A tryptophan, the only one in the chain, sits in a loop at this site on a DUF4352 domain-containing protein from Lactobacillales. Facing it is a 64-residue minibinder with three helices. Every structure here, and every gain, loss or tie, is a computed estimate rather than a measurement.

Target sequence: MKKIITAGVTVMALTLAGCSNTNTSKNSTKTTVTKKANINTDKTVKINKTSTAYGPLKFKLKSIRYETVENKKSNYTDAEYNISGKLNKKYYRATLNLVLENSGTKPIDLSMGTRTYTVDSGIGFPTHGSTEGGALEEVISTLQPKSKINFPVYLISNNKFTANHLKISFDGLWGPKDMESIADSGSAEIK

Starting binder: MTKYEKNELKFEMFQYFMQLLKEHGDKAKIIKEYYVKVIDAIDDDKSDDEIDKLLDEVEELLKQ

Structure prediction before any mutation:
Amino acid sequence: MKKIITAGVTVMALTLAGCSNTNTSKNSTKTTVTKKANINTDKTVKINKTSTAYGPLKFKLKSIRYETVENKKSNYTDAEYNISGKLNKKYYRATLNLVLENSGTKPIDLSMGTRTYTVDSGIGFPTHGSTEGGALEEVISTLQPKSKINFPVYLISNNKFTANHLKISFDGLWGPKDMESIADSGSAEIK
Amino acid sequence: MTKYEKNELKFEMFQYFMQLLKEHGDKAKIIKEYYVKVIDAIDDDKSDDEIDKLLDEVEELLKQ
Repeated sequence: MKKIITAGVTVMALTLAGCSNTNTSKNSTKTTVTKKANINTDKTVKINKTSTAYGPLKFKLKSIRYETVENKKSNYTDAEYNISGKLNKKYYRATLNLVLENSGTKPIDLSMGTRTYTVDSGIGFPTHGSTEGGALEEVISTLQPKSKINFPVYLISNNKFTANHLKISFDGLWGPKDMESIADSGSAEIK
Repeated sequence: MTKYEKNELKFEMFQYFMQLLKEHGDKAKIIKEYYVKVIDAIDDDKSDDEIDKLLDEVEELLKQ
């Protein structure tokens, strides 16, 4: 029996991460012989700014690499599979070179809760449930007290965007043991 | 499961257990203990059936 699959979990359609066959794709989709690597780095922008604080958490945005990507599965990172909407023939991908710092005394489990990355235009890129653009966090782990981690994030959209004034919104922060709340919802931003 | 698949399942379990805490606040200790068991099971690559058993156990305890 699959309570995870049939109860509320099935309603949430959680198999999108490839645990089921939904987009699975074991696919044998062949890249054609043309060999065009249709991923163009449009620019890389150095930012090197640190955000405001959200509870014990700050981030530093070191740089952003912007790419224009032809919509072929051979060009996908995992980020494209997390977007529930349809990607255009060409779409835009940014890699945010972030560092997260936990200045507090408690470990933070980033697998608990969600984030939305709001870019210069005001459009938000959520980590879950996106239909028009989405975020993929490459590293999801416990952020130890008094520590920093590299935290690269992909943003994917059908529309061009820039993220020089990035805001990250959190629905909360929780510890890895016993679901201890560390912070209520809030945000950190680079203005 | 891949790392991304584990993270998605952990997010769903977090949502589910937060709803249990909202509905059964007087049993928060039991709910939190089972949340940790479920997250550990996911991290340890336990089967779906093993995870389902943990969910069945906590739901049964919540009916008492």

That tryptophan is Trp174, and it meets the binder's Phe14, as do the target's Met112 and Met179. Binder helix 1 also runs past target His128 and Ile140, helix 2 lies along the target loop from Lys177 to Met179, and helix 3 reaches the target's N-terminus. All mutations are in the binder.

## Step 1: Tyr35Phe

The predicted binding outcome for Tyr35Phe, compared with the starting design, is a large gain. This helix 2 ring keeps its place against target Met112 and Met179 and, without the hydroxyl, also meets Lys177. The binder resettles, its Lys32 forming a salt bridge with target Glu180 and its Asn7 a hydrogen bond with target Ser111. A wholly nonpolar ring probably suits the methionines better. This becomes the running best.

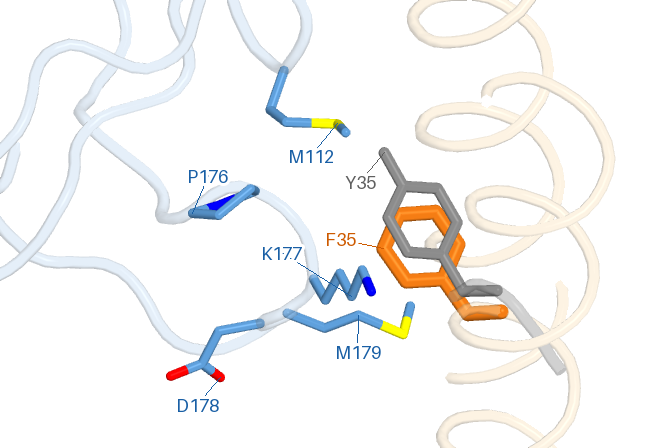
Tyr35Phe, with the old side chain in gray, the new one in orange, and target residues including Met112, Lys177 and Met179 in blue. Here and below, any dashes link polar atoms that lie close in one sampled model; the discussion ignores those that don't recur across predictions.

## Step 2: Glu5Asp + Asp40Ser

Applied to the running best, Glu5Asp + Asp40Ser strongly disfavors predicted binding. In helix 1, Glu5 only grazes target Met12 and Leu14, and aspartate loses even that. In helix 2, serine gives up Asp40's salt bridge to target Lys177. The lost charge pair looks the likelier cause, though the mutations are not tested separately. Neither is kept.

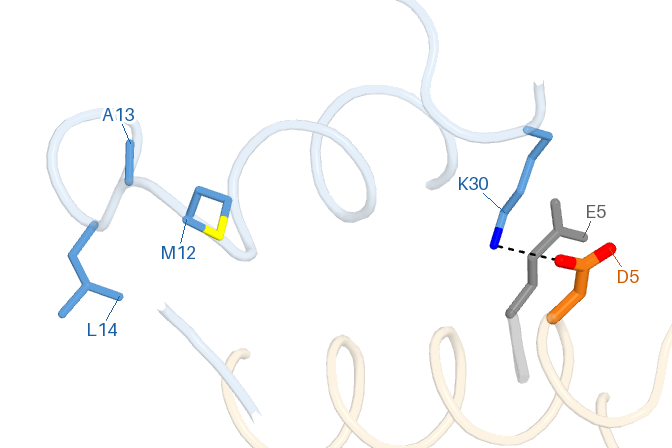
Glu5Asp near target Met12, Ala13 and Leu14.

## Step 3: Glu5Thr + Asp40Asn

The modelled grip of the Glu5Thr + Asp40Asn variant loosens sharply. Thr5 finds no lasting partner, and Asn40 offers target Lys177 a neutral hydrogen bond in place of the salt bridge. The binder moves, and its Glu8 loses a hydrogen bond to target His128. Charge at position 40 may matter, but position 5 has again changed with it. Both are dropped.

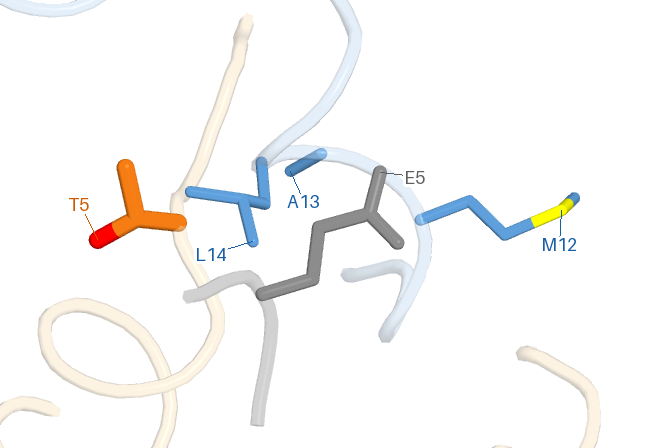
Glu5Thr near target Met12, Ala13 and Leu14.

## Step 4: Phe14Ile

With Phe14Ile, the computed association seems to deteriorate badly. Phe14 lays its ring from helix 1 against target Met112 and Trp174, whereas the isoleucine variant cannot be placed reliably at all. Presumably a branched aliphatic group cannot replace a flat aromatic face beside sulfur and indole. Phe14 stays.

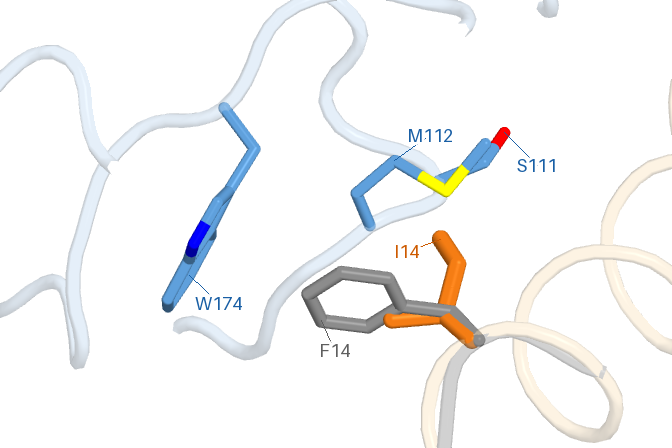
Phe14Ile laid onto the earlier design's pose, with target Ser111, Met112 and Trp174.

## Step 5: Asp52Asn

Against the running best, the predicted outcome for Asp52Asn is a wash. Asp52, in helix 3, hydrogen-bonds to the backbone of target Lys3 and Ile4; after a change in pose, asparagine bonds to the backbone of Ile5 instead. One hold on the N-terminus apparently substitutes for another, and the running best is unchanged.

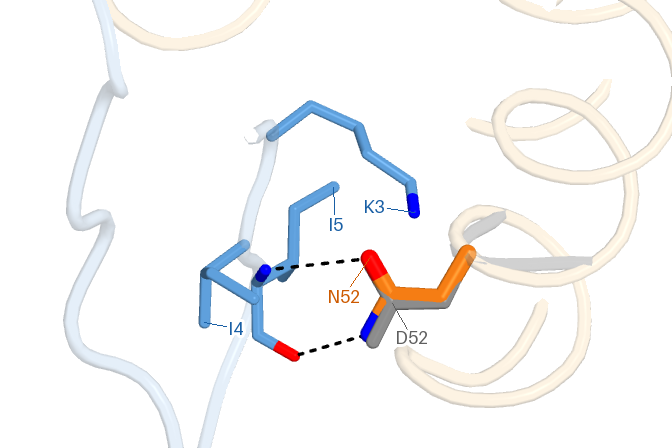
Asp52Asn beside target Lys3, Ile4 and Ile5, with the old binder laid onto the new pose.

## Step 6: Phe35Gln

Applied to the running best, Phe35Gln is expected to disfavor binding heavily. The ring nestled among target Met112, Lys177 and Met179 gives way to a polar amide, and no trustworthy arrangement of the complex emerges. Taken with the tyrosine, this suggests that the spot prefers a ring free of polar groups. Phe35 stays.

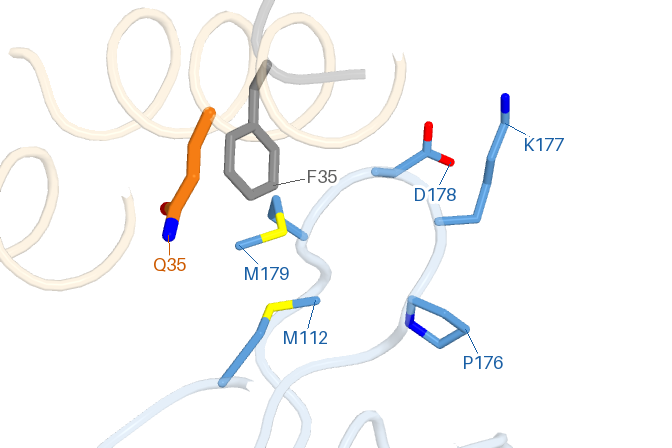
Phe35Gln with target Met112 and the loop from Pro176 to Met179.

## Step 7: Phe11Gln

The predicted grip of the Phe11Gln variant loosens. Phe11, in helix 1, covers target Gly113, Thr114 and His128. Glutamine hydrogen-bonds to His128 and the Gly113 backbone, but the binder shifts and its Glu8 trades His128 for target Asn82. The new bonds apparently do not repay the loss of the ring, and the mutation is discarded.

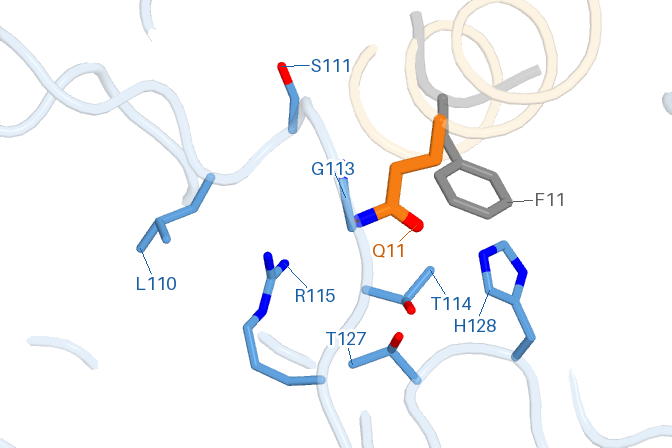
Phe11Gln among target Ser111, Gly113, Thr114 and His128.

## Step 8: Glu12Leu

With Glu12Leu, the modelled association seems to hold. This helix 1 position exchanges contact with target Val9 for Gly8 and Val11, so the greasier side chain brings no evident benefit. Binder Asn7 loses its bond to target Ser111, as it also does in the neutral step 5, which suggests that bond is dispensable. The running best keeps Glu12.

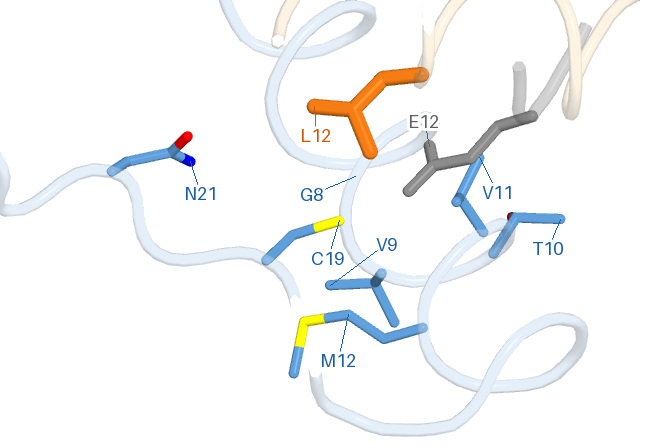
Glu12Leu beside the target stretch from Gly8 to Met12.

## Step 9: Asn7Ile + Phe11Tyr

The computed outcome for Asn7Ile + Phe11Tyr, relative to the running best, is a loss. Ile7 still touches target Ile140 but cannot hydrogen-bond to Ser111, while Tyr11 covers the same target residues as phenylalanine. These modest changes do not clearly explain the result or say which mutation is responsible. Neither is carried forward.

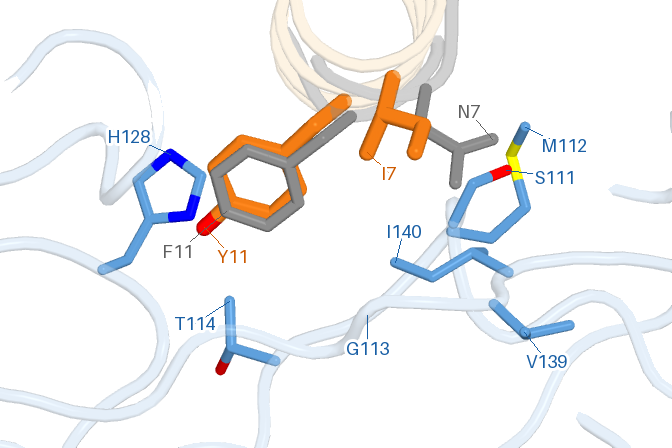
Asn7Ile + Phe11Tyr with target Ser111, Gly113, His128 and Ile140.

## Step 10: Phe11His + Asp43Glu

Applied to the running best, Phe11His + Asp43Glu favors predicted binding. Histidine keeps a ring against target Gly113 and His128 and adds hydrogen bonds to the backbone of Ser111 and Gly113, plausibly combining what phenylalanine and glutamine each offer. As the pose adjusts, binder Lys10 forms a salt bridge with target Asp109. Position 43, in helix 2, has no lasting contact before or after, so histidine is the likelier contributor, though unproven alone. Both mutations enter the running best.

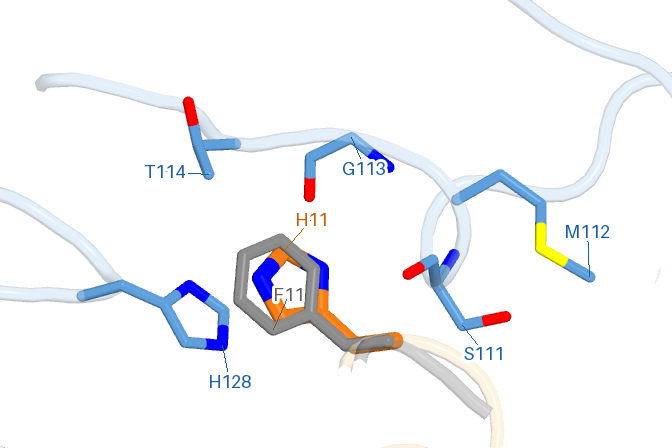
Phe11His with target Ser111, Gly113, Thr114 and His128.

## Step 11: Lys32Ala + Asp52Glu

The computed grip of the Lys32Ala + Asp52Glu variant loosens greatly. Lys32 lies against target Met179 and pairs its charge with Glu180; alanine does neither, touching Asp178 instead. Position 52 moves from target Lys2 to Ile5, and binder His11 loses its backbone hydrogen bonds. Removing the lysine is a plausible cause, but the glutamate may share the blame. Both are rejected.

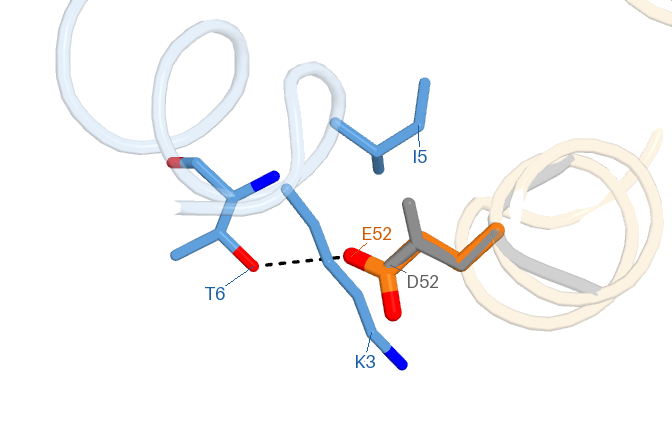
Asp52Glu near target Lys3, Ile5 and Thr6, with the old binder laid onto the new pose.

## Step 12: Gln15Leu

With Gln15Leu, the predicted association seems to deteriorate markedly. Gln15, in helix 1, merely brushes target Met112, and leucine makes no consistent contact, so the local picture explains little. The damage may be indirect: the binder repositions, its His11 losing contact with target His128 and its Tyr4 with target Leu136. Gln15 stays.

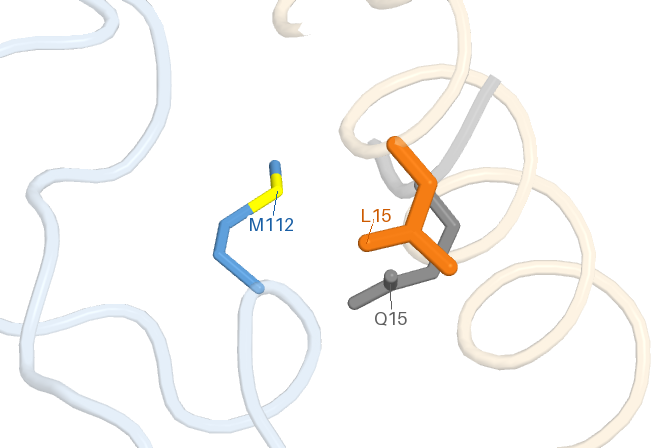
Gln15Leu near target Met112.

## Step 13: Glu8Asp + Asp52Asn

Measured against the running best in computation only, Glu8Asp + Asp52Asn is a large loss. Asp8 keeps the hydrogen bond to target His128 and adds one to Asn82, but binder His11 loses its hold on target His128 and Gly113. Position 52 again moves from target Lys2 to Ile5. Since Asp52Asn alone is neutral in an earlier background, suspicion falls on the shorter acid, which may pull helix 1 out of place. Neither is kept.

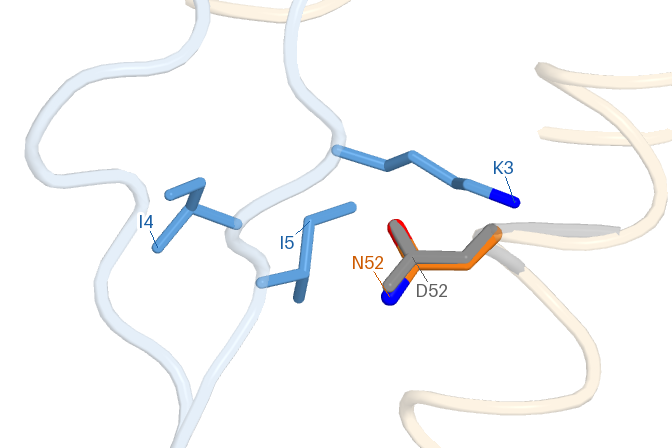
Asp52Asn with target Lys3, Ile4 and Ile5, the old binder laid onto the new pose.

## Step 14: Asn7Arg

Applied to the running best, Asn7Arg is predicted to favor binding. Asparagine hydrogen-bonds to the backbone of target Ile140, whereas arginine lies along Ser111 and Val139 and reaches the backbone of Glu137 and Glu138. The start of helix 1 engages too: binder Lys3 and Tyr4 meet target Val139, and Tyr4 bonds to target Glu138. Together these probably outweigh the bond that His11 loses to target Gly113. This becomes the running best.

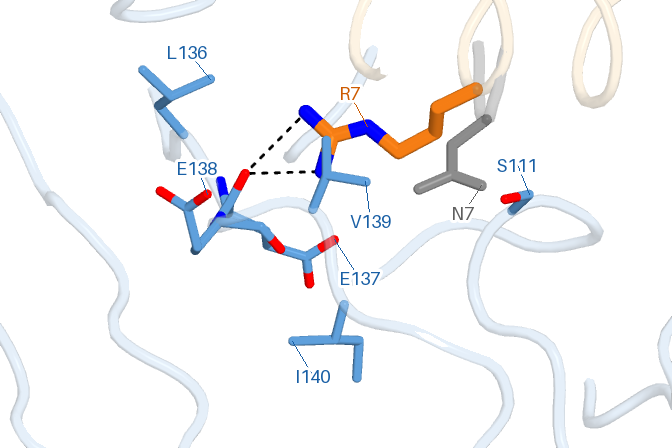
Asn7Arg with target Ser111 and the stretch from Leu136 to Ile140.

## Step 15: Phe14Val

The modelled grip of the Phe14Val variant slackens severely. Valine still touches target Met112 and Trp174, but presumably covers much less of them than the ring does, in keeping with the isoleucine result. Binder Lys3 and Tyr4 also let go of target Val139. Phe14 is retained.

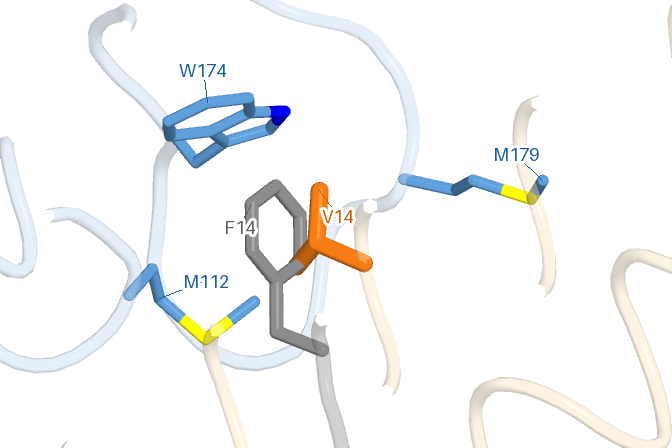
Phe14Val with target Met112, Trp174 and Met179.

## Step 16: Glu8Pro + Glu59Arg

With Glu8Pro + Glu59Arg, the computed association seems to deteriorate steeply. Proline forfeits the hydrogen bond to target His128 and may distort helix 1; in the altered pose, binder Arg7 comes close to the like-charged target Arg115. Position 59, in helix 3, goes from no stable contact to skimming target Met1. Proline is the more natural suspect, though it is not tested alone, and both are dropped.

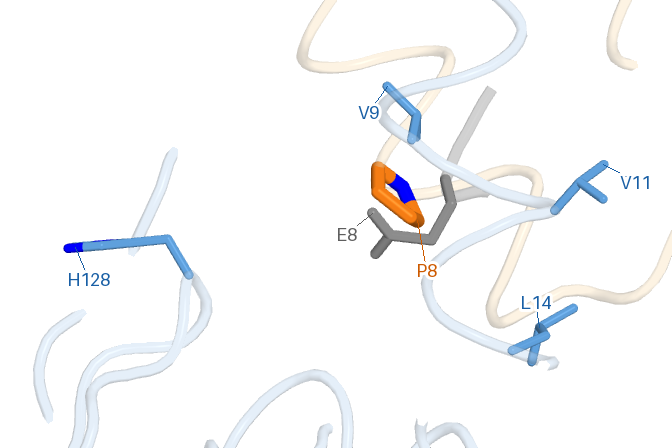
Glu8Pro with target Val9, Val11, Leu14 and His128.

## What the target wants

The overall best is the design from step 14, carrying Asn7Arg + Phe11His + Tyr35Phe + Asp43Glu. It is predicted to bind far better than the start, with a confidently modelled interface.

Final binder: MTKYEKRELKHEMFQYFMQLLKEHGDKAKIIKEYFVKVIDAIEDDKSDDEIDKLLDEVEELLKQ

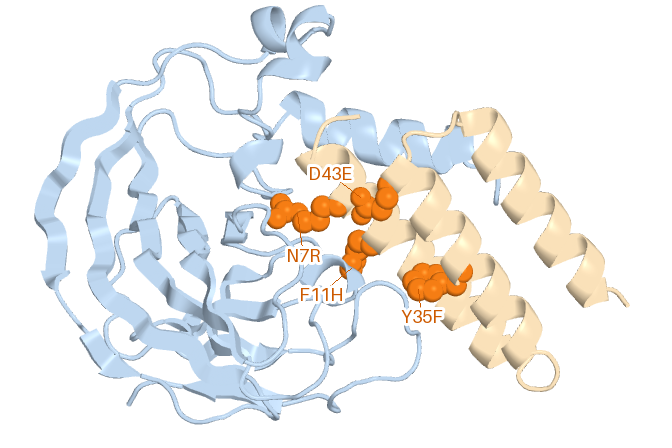
The whole final complex, with the target pale blue, the binder pale orange and the side chains that differ from the start as orange spheres.

The predictions favor a nonpolar core around target Met112, Trp174 and Met179, with phenylalanine at binder positions 14 and 35. The binder's Phe17, Met18, Leu21 and Ile31 also surround Met179, though no step tests them. At the rim, the favored designs keep complementary charges: binder Asp40, Lys32 and Lys10 opposite target Lys177, Glu180 and Asp109, respectively.

Along helix 1, they favor side chains that both cover the target's surface and hydrogen-bond to its backbone, namely arginine at 7 and probably histidine at 11, with glutamate at 8 reaching target His128. Positions facing the target's N-terminal region look more forgiving, tolerating leucine at 12 or asparagine at 52 as single changes.

The predictions argue against smaller branched residues at 14, polar groups at 35, glutamine at 11 and leucine at 15. Less certainly, because those mutations come in pairs, they also argue against shortening Glu8 or replacing it with proline, and against removing the charges at 32 and 40.